Mutating a minibinder against a Pirellulaceae thioesterase superfamily protein

The target is a thioesterase superfamily protein from Pirellulaceae.

Target sequence: MQGFPVSMELPIQWGDLDAYGHVNNVAYLKWFEAARAEYAMRVGVAVLPGQPGVGAMLASLSCRYLRPLNYPGVVVAGVRVVRLSLGSVSLECLMLDQKTGVPVAEGACDVVLVDNATGAPAPVPDHIRAAVEKLEGRPVPAKIRRR

Starting binder sequence: EEEIRIEFRSPNTFRLEFELPNRTITIDIRLRPDGTADLHIRVRRGGRTRTLDARARAPRLGFRARSLGHAAALVADLAFDLAAELEPFFRFPS

This is the structural model for those sequences.
């Protein structure tokens, strides 16, 4: 998936359907979470309960819904990091219908890093910054460029 | 085109915002220790704003958890109480 170094193929589950057989818009949020967790695992951010080290706490999220999805099907969810500040990270997600390649949703979130031993906010460790920049294939700015 | 925004303001307070074709719904949520949530709901439609305060069950949400799964579950529970206003987002029959 071009421009998104981490992507997952996520089957639409029967339980994601509403009473009319349409995919519930809440399911898109679960797919964003799955893809974000995969990114975190690849760069060394703790994702499991009780795991030592640096974890992440969601500070904000948005999801813009572009097109509905139907069952059966597969979603391709791509995630990238667009900002690395001292102790926070901004991510973007693009979700595609696998069959057509057409965008169905766009997501964004900000996370705060935390030291799992203390529960306090933590700076982005150097090894995590390096892993993110290696995965992105470029330096990642501390501030999202505007204009 | 529809959009949801979720803001985790503190370990026990959330803001949900639904941007729908003809209305904006904002829900400020405070989780209580007893497994209930206080809700302050604002519906802006056609230049008019309607507000509602409510209390709902939220027994599956933890006070320390900040996850999309918990937010999604709360949104799903609220949809039954707000079905007419959230229909474009959830497509519920009512």
């Amino acid at each position: 998936m071009q421009g998104f170094p981490v992507s997952m193929e996520l089957p639409i589950q029967w339980g994601d359907l509403d009473a009319y057989g349409h995919v519930n818009n809440v399911a898109y949020l679960k797919w964003f979470e799955a893809a974000r967790a995969e990114y975190a695992m690849r760069v060394g951010v703790a994702v499991l309960p009780g795991q030592p080290g640096v974890g992440a706490m969601l500070a904000s999220l948005s999801c813009r819904y572009l097109r509905p999805l139907n069952y059966p099907g597969v979603v391709v969810a791509g995630v990238r990091v667009v900002r690395l500040s001292l102790g926070s990270v901004s991510l973007e997600c693009l979700m595609l219908d696998q069959k057509t390649g057409v965008p169905v949703a766009e997501g964004a979130c900000d996370v705060v890093l935390v030291d799992n031993a203390t529960g306090a906010p933590a700076p982005v460790p150097d090894h995590i910054r390096a892993a993110v920049e290696k995965l992105e294939g470029r330096p990642v700015p501390a501030k999202i460029r505007r204009r | 085109e529809e959009e949801i925004r979720i803001e985790f303001r503190s370990p026990n307070t959330f803001r949900l915002e639904f941007e729908l074709p003809n209305r904006t719904i904002t829900i400020d949520i405070r989780l209580r220790p007893d497994g209930t949530a206080d809700l302050h709901i604002r519906v802006r439609r056609g230049g008019r704003t309607r507000t509602l305060d409510a209390r709902a069950r939220a027994p599956r949400l933890g006070f320390r958890a900040r996850s999309l799964g918990h937010a999604a579950a709360l949104v799903a529970d609220l949809a039954f109480d707000l079905a007419a206003e959230l229909e474009p987002f959830f497509r519920f029959p009512s």

Every structure and binding effect described here comes from computational prediction, with no laboratory measurement behind it.

Round 1. Phe8→Trp enlarges a ring on the binder's first strand, where Phe8 rests against the target's Leu58 and Ala59 and shares a backbone hydrogen bond with Ala59. Swap in tryptophan and the design is predicted to bind much like the starting sequence, which remains the running best. Trp8 keeps the same contacts, so there seems to be room for a larger ring but little to gain from it.

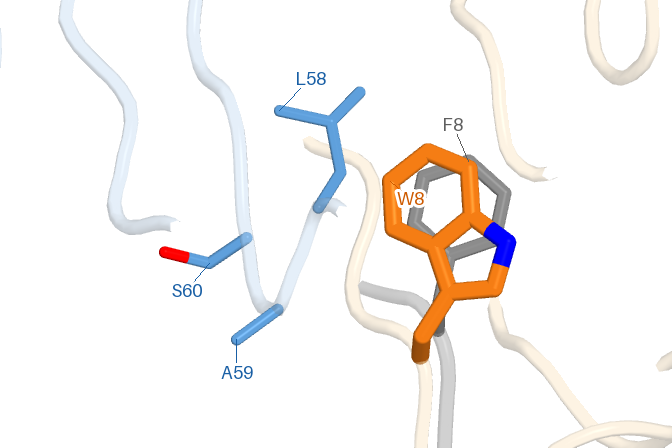
Phe8→Trp, with the old side chain in gray, the new one in orange, and target residues Leu58, Ala59 and Ser60 in blue. Each close-up shows one of several predicted models, with close polar atoms joined by dashes; only those that persist from model to model count as bonds in the text.

Round 2. Ile6→Ala trims a first-strand residue that meets the target's Leu61 through both packing and a backbone hydrogen bond. The prediction is a far looser binder than the running best, and the mutation is dropped. No reliable binding pose emerges. Alanine can make the same backbone bond, which suggests that isoleucine's hydrophobic bulk helps hold the strand in place.

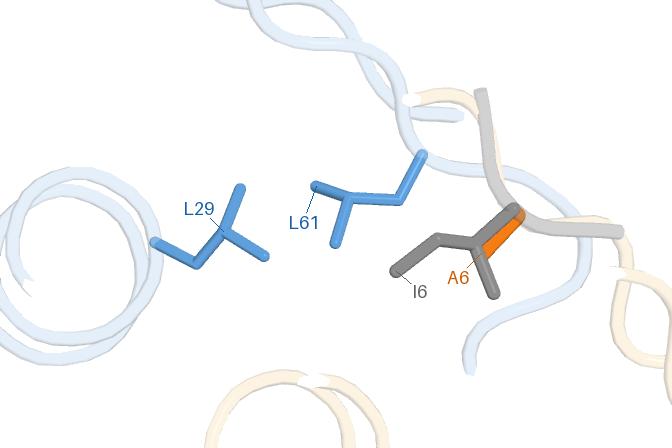
Ile6→Ala, shown with target residues Leu29 and Leu61.

Round 3. Phe89→Ser removes a ring from a loop near the binder's end. Phe89 lies against the target's Asn25 and Tyr65, and its backbone hydrogen-bonds to Asn25. With serine, the complex is expected to form about as readily, and the running best stands. Ser89 has no lasting target contact, and the pose shifts: binder Glu2 stops packing against target Tyr65, and binder Ile4 against target Leu29 and Cys63. The loop's contacts look dispensable.

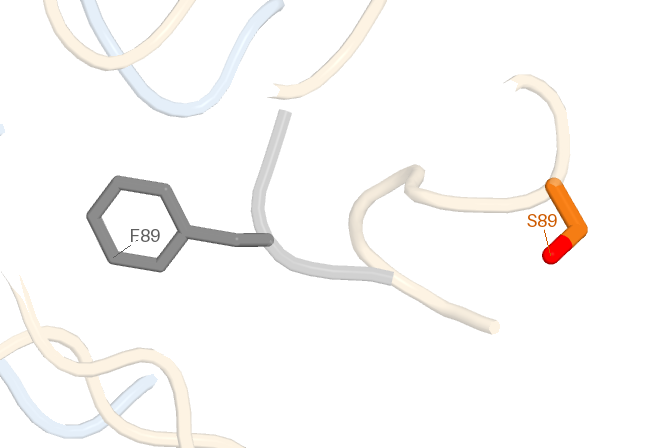
Phe89→Ser, with the old binder overlaid on the new pose and no target residue near enough to draw.

Round 4. Pro93→Ile changes the binder's tail, where proline touches the target's Tyr20. In the model, this appears to have little effect on binding, so it is not kept. Ile93 finds no consistent partner, and the binder shifts, losing the same packing at Glu2 and Ile4 as in round 3. The tail probably contributes little.

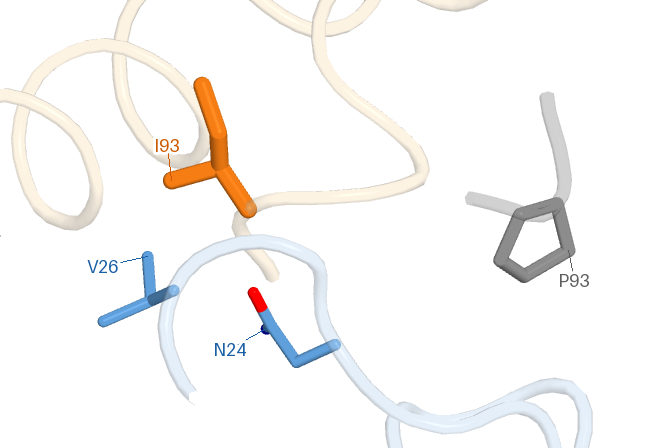
Pro93→Ile, with the old binder overlaid on the new pose, beside target residues Asn24 and Val26.

Round 5. Glu2→Trp puts a large ring at the start of the first strand. Glu2 hydrogen-bonds to the target's Asn25, leans on its Tyr65 and pairs with the Tyr65 backbone. Make the swap and predicted binding ends up level with the running best, which stays. Trp2 keeps the backbone bond and packs against both residues. The pose moves, separating binder Ile4 and Leu68 from target Leu29, and binder Ala72 from target Val26. The gains and losses may cancel.

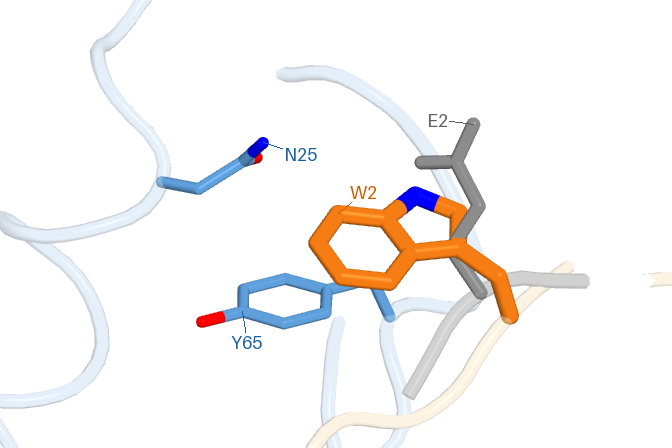
Glu2→Trp, shown with target residues Asn25 and Tyr65.

Round 6. Glu7→Asp shortens a first-strand side chain that only grazes the target's Ala59 and Ser60. The variant is computed to be looser than the running best and is set aside. It cannot be placed confidently on the target, and the faint original contacts do not explain why. One possibility is that aspartate, generally less suited to strands than glutamate, unsettles the binding edge.

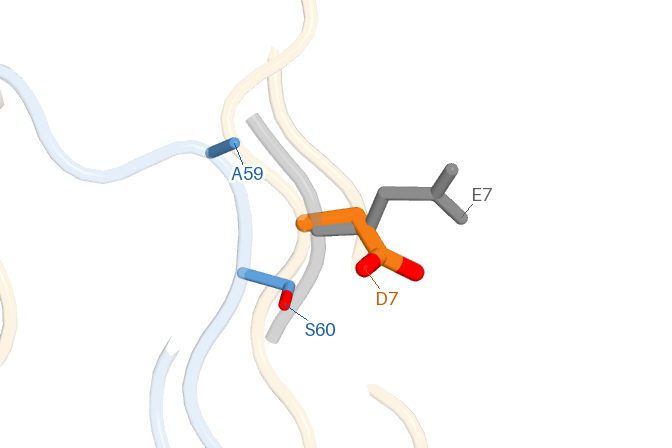
Glu7→Asp, shown with target residues Ala59 and Ser60.

Round 7. Glu1→Arg reverses the charge of the binder's first side chain, which forms a salt bridge with the target's Arg64 and touches its Leu66. After the mutation, the complex is predicted to form about as readily, leaving the running best unchanged. Arg1 packs against both residues without the salt bridge, while binder Ile4 loses target Leu29. A charge pair at a presumably mobile chain end seems to be worth little.

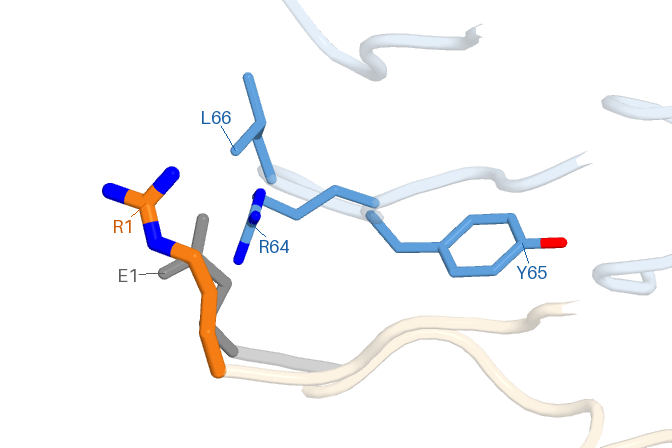
Glu1→Arg, shown with target residues Arg64, Tyr65 and Leu66.

Round 8. Phe8→Tyr adds a hydroxyl to the ring that lies against the target's Leu58 and Ala59. This appears to impair modelled binding severely, and phenylalanine stays. There is no trustworthy pose to inspect. Since the larger tryptophan is tolerated, size alone is an unlikely cause. The hydroxyl at the ring's tip may land where it cannot fit or find a hydrogen-bond partner.

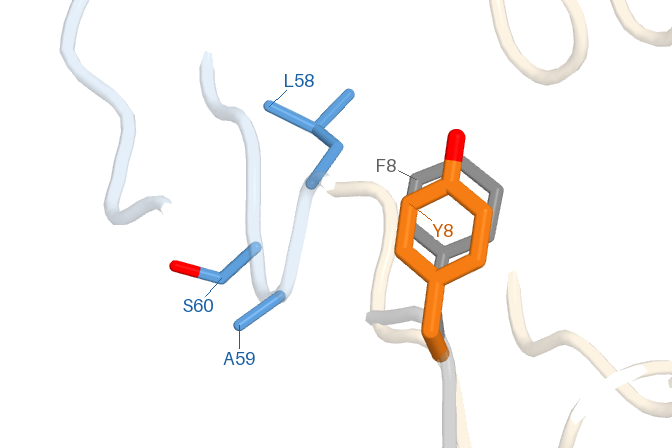
Phe8→Tyr, shown with target residues Leu58, Ala59 and Ser60.

Round 9. Arg5→Met removes a positive charge from the first strand, where arginine rests on the target's Ser62. Put methionine there and the design ends up a much weaker predicted binder, so arginine is retained. The pose becomes uncertain. The Ser62 contact does not readily explain so large a loss, though arginine's charge or polar tip may support the strand in ways methionine cannot.

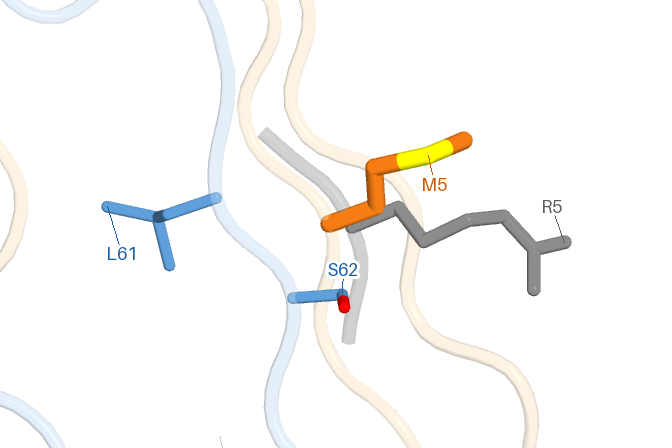
Arg5→Met, shown with target residues Leu61 and Ser62.

Round 10. Ala71→Ser adds a hydroxyl in the loop between the binder's helices, where alanine has no stable contact with the target. The prediction is a tighter binder, and it becomes the running best. Ser71 has no stable contact either, but the pose shifts. Binder Phe80 gains packing against target Val26, while binder Ile6, Arg66 and Leu68 lose theirs against target Leu61, Met57 and Leu29, respectively. The benefit may be indirect, perhaps through the loop's preferred shape.

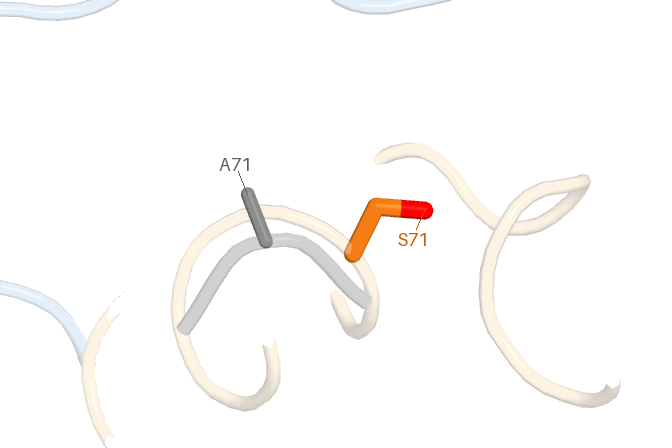
Ala71→Ser, with the old binder overlaid on the new pose and no target residue near enough to draw.

Round 11. Asp77→Gln replaces an acid on the second helix, now touching the target's Val26, with a longer, neutral amide. With this change the complex is expected to form more readily, and Gln77 joins Ser71 in the running best. Glutamine touches the same valine. A plausible reason for the gain is that a neutral group is easier than a charge to hold beside a hydrophobic side chain.

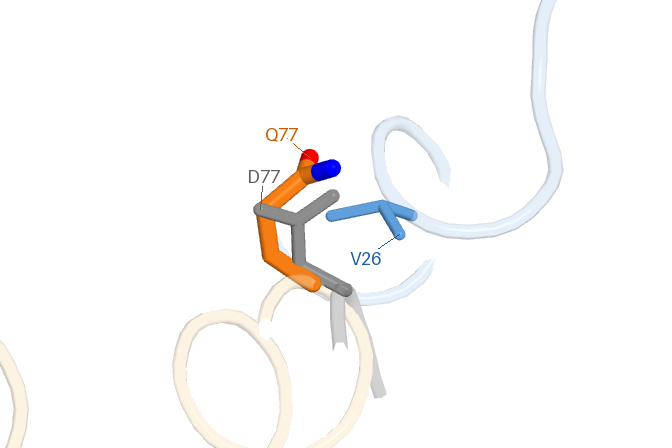
Asp77→Gln, shown with target residue Val26.

Round 12. Ile4→Thr makes a first-strand residue smaller and more polar. Ile4 packs against the target's Cys63 and Tyr65 and pairs with the Cys63 backbone. The mutation appears to leave computed binding about the same and is not carried forward. Thr4 keeps the backbone bond and the Tyr65 packing, gives up packing against Cys63, and hydrogen-bonds to Tyr65, which looks like an even trade.

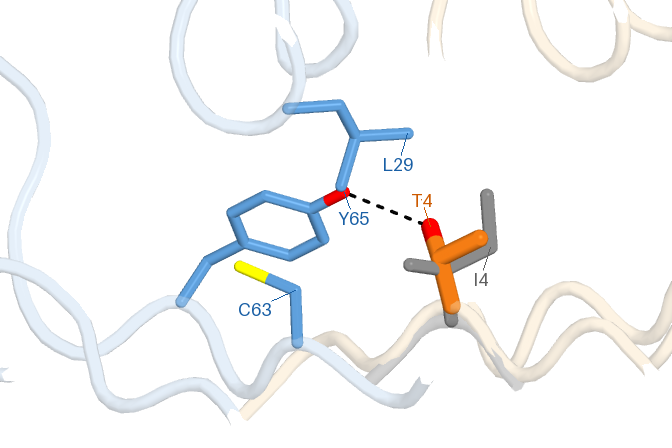
Ile4→Thr, shown with target residues Leu29, Cys63 and Tyr65.

Round 13. Gly69→Ser adds a side chain in the first helix, where glycine brushes the target's Ala56, Met57 and Leu58. Swap it in and the design is predicted to bind much like the running best, so glycine stays. Ser69 makes only light contact with Leu58, apparently too little to matter.

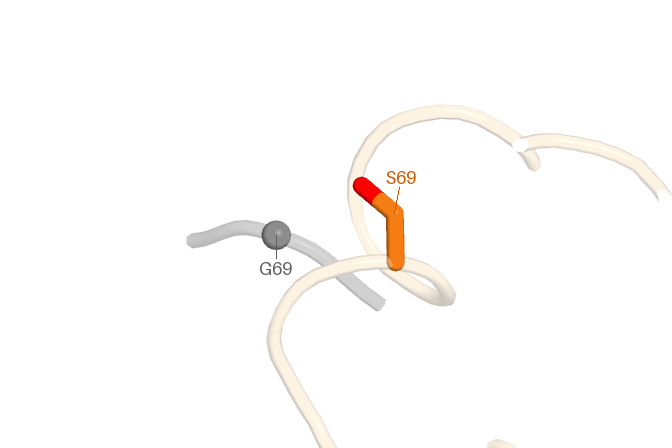
Gly69→Ser, with the old binder overlaid on the new pose and no target residue drawn.

Round 14. Ala72→Ser adds a hydroxyl at the start of the second helix, where alanine now sits against the target's Leu61. The variant is modelled as looser than the running best and is discarded. Ser72 still touches Leu61, and binder Ile6 regains packing there, but binder Gln77 loses target Val26. A polar group probably suits this hydrophobic spot less well than a plain methyl.

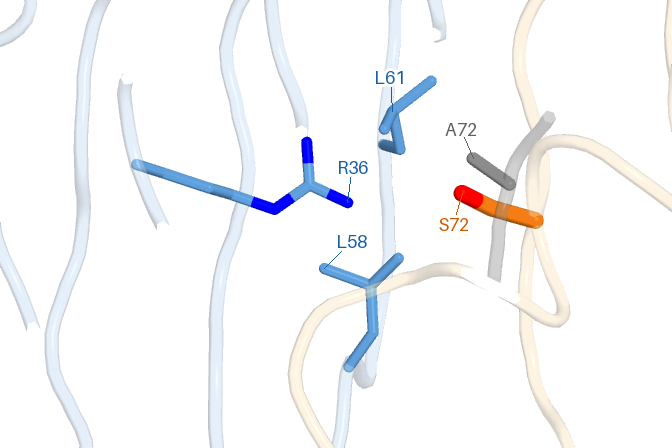
Ala72→Ser, shown with target residues Arg36, Leu58 and Leu61.

Round 15. Ile6→Asn puts a polar amide on the first strand, where Ile6 in the running best holds a backbone hydrogen bond to the target's Leu61. With asparagine, the complex is predicted to form less readily, and isoleucine stays. The binder adopts a different pose, in which Asn6 has no persistent target contact. Together with the alanine result, this suggests that the backbone pairing depends on a bulky, hydrophobic, strand-favoring side chain.

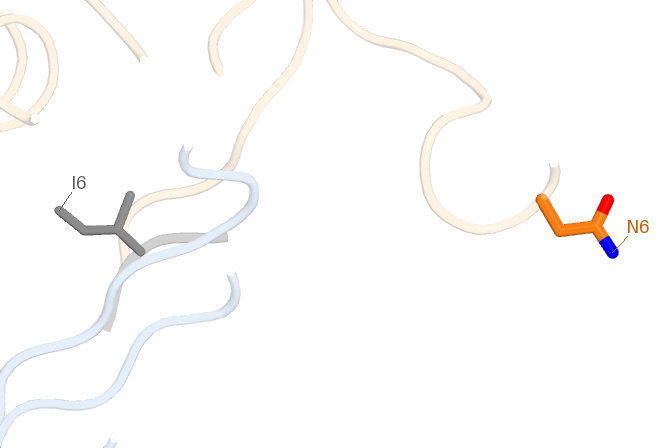
Ile6→Asn, with the old binder overlaid on the new pose and no target residue near enough to draw.

Round 16. Ala72→Met replaces the methyl resting on the target's Leu61 with a long hydrophobic chain. It appears to weaken predicted binding greatly and is dropped. Met72 reaches both Leu58 and Leu61 on the target, and binder Ile6 packs against Leu61 again, but binder Ala73 loses target Lys30. The extra bulk may keep the helix from seating properly, despite the added contacts.

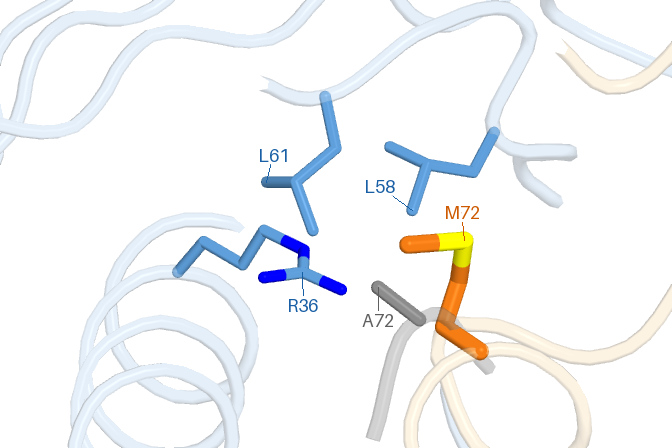
Ala72→Met, shown with target residues Arg36, Leu58 and Leu61.

Round 17. Gln77→Met exchanges the amide beside the target's Val26 for a nonpolar side chain of similar length. Make this exchange and the binder ends up weaker in the prediction, so glutamine remains. Met77 still touches Val26, leaving the loss unexplained by contacts. With glutamine ahead of both aspartate and methionine, the position may prefer something uncharged yet polar.

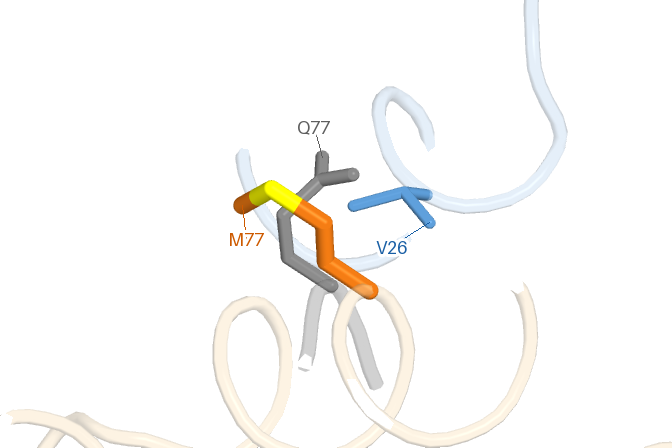
Gln77→Met, shown with target residue Val26.

Round 18. His40→Phe places a nonpolar ring on the binder's fourth strand, where histidine makes no regular contact with the target. The computed outcome is a tighter binder, and the mutation is kept. Phe40 also stays off the target, but binder His70 gains a hydrogen bond to the backbone of target Ala56, while binder Gln77 leaves target Val26. Phenylalanine may improve the binder's internal packing and so adjust how its helices meet the target.

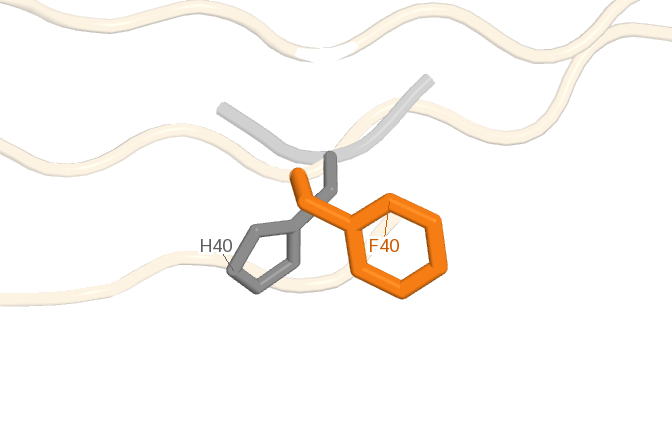
His40→Phe, with no target residue near enough to draw.

The best design overall is Ala71→Ser + Asp77→Gln + His40→Phe. It is predicted to bind far better than the start, and its interface is modelled with confidence.

Final binder sequence: EEEIRIEFRSPNTFRLEFELPNRTITIDIRLRPDGTADLFIRVRRGGRTRTLDARARAPRLGFRARSLGHSAALVAQLAFDLAAELEPFFRFPS

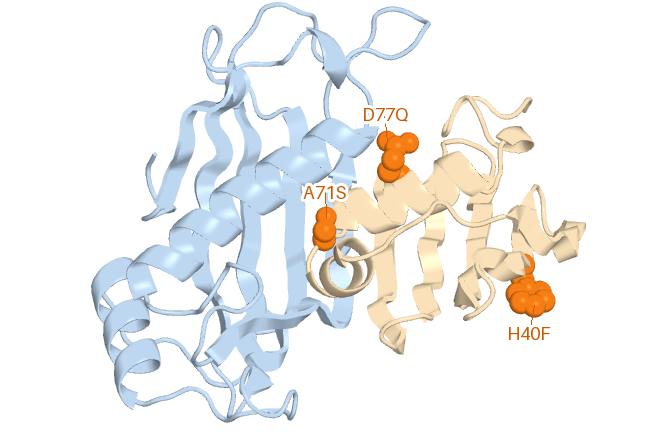
The final complex, with the target in pale blue, the binder in pale orange, and the changed side chains Phe40, Ser71 and Gln77 as orange spheres.

Against this target, the predictions favor a binder strand that pairs with the target's own, using the backbones of binder residues 2, 4, 6 and 8 to meet target Tyr65, Cys63, Leu61 and Ala59. Binder position 6 does best with hydrophobic isoleucine, and position 8 accepts phenylalanine or tryptophan. Arg5 and Glu7 are worth preserving despite their modest contacts, while positions 1, 2 and 4 tolerate the substitutions tried, as do 69, 89 and 93.

The predictions also favor a snug fit where the binder's helices join. In the final model, binder Gly69 pairs with the backbone of target Leu58, and binder His70 hydrogen-bonds to target Arg36 and Ala56 while resting on Met57. Binder Ser71 now hydrogen-bonds to target Glu33, binder Ala72 sits on target Leu61, and binder Ala73 lies against target Leu29 and Lys30. Position 72 seems to need a small, nonpolar side chain. Neutral, polar Gln77 and hydrophobic Phe40 are favored too, though neither is part of the final interface. The binder changes to avoid, by these predictions, are alanine or asparagine at 6, tyrosine at 8, aspartate at 7, methionine at 5 or 77, and added bulk or polarity at 72.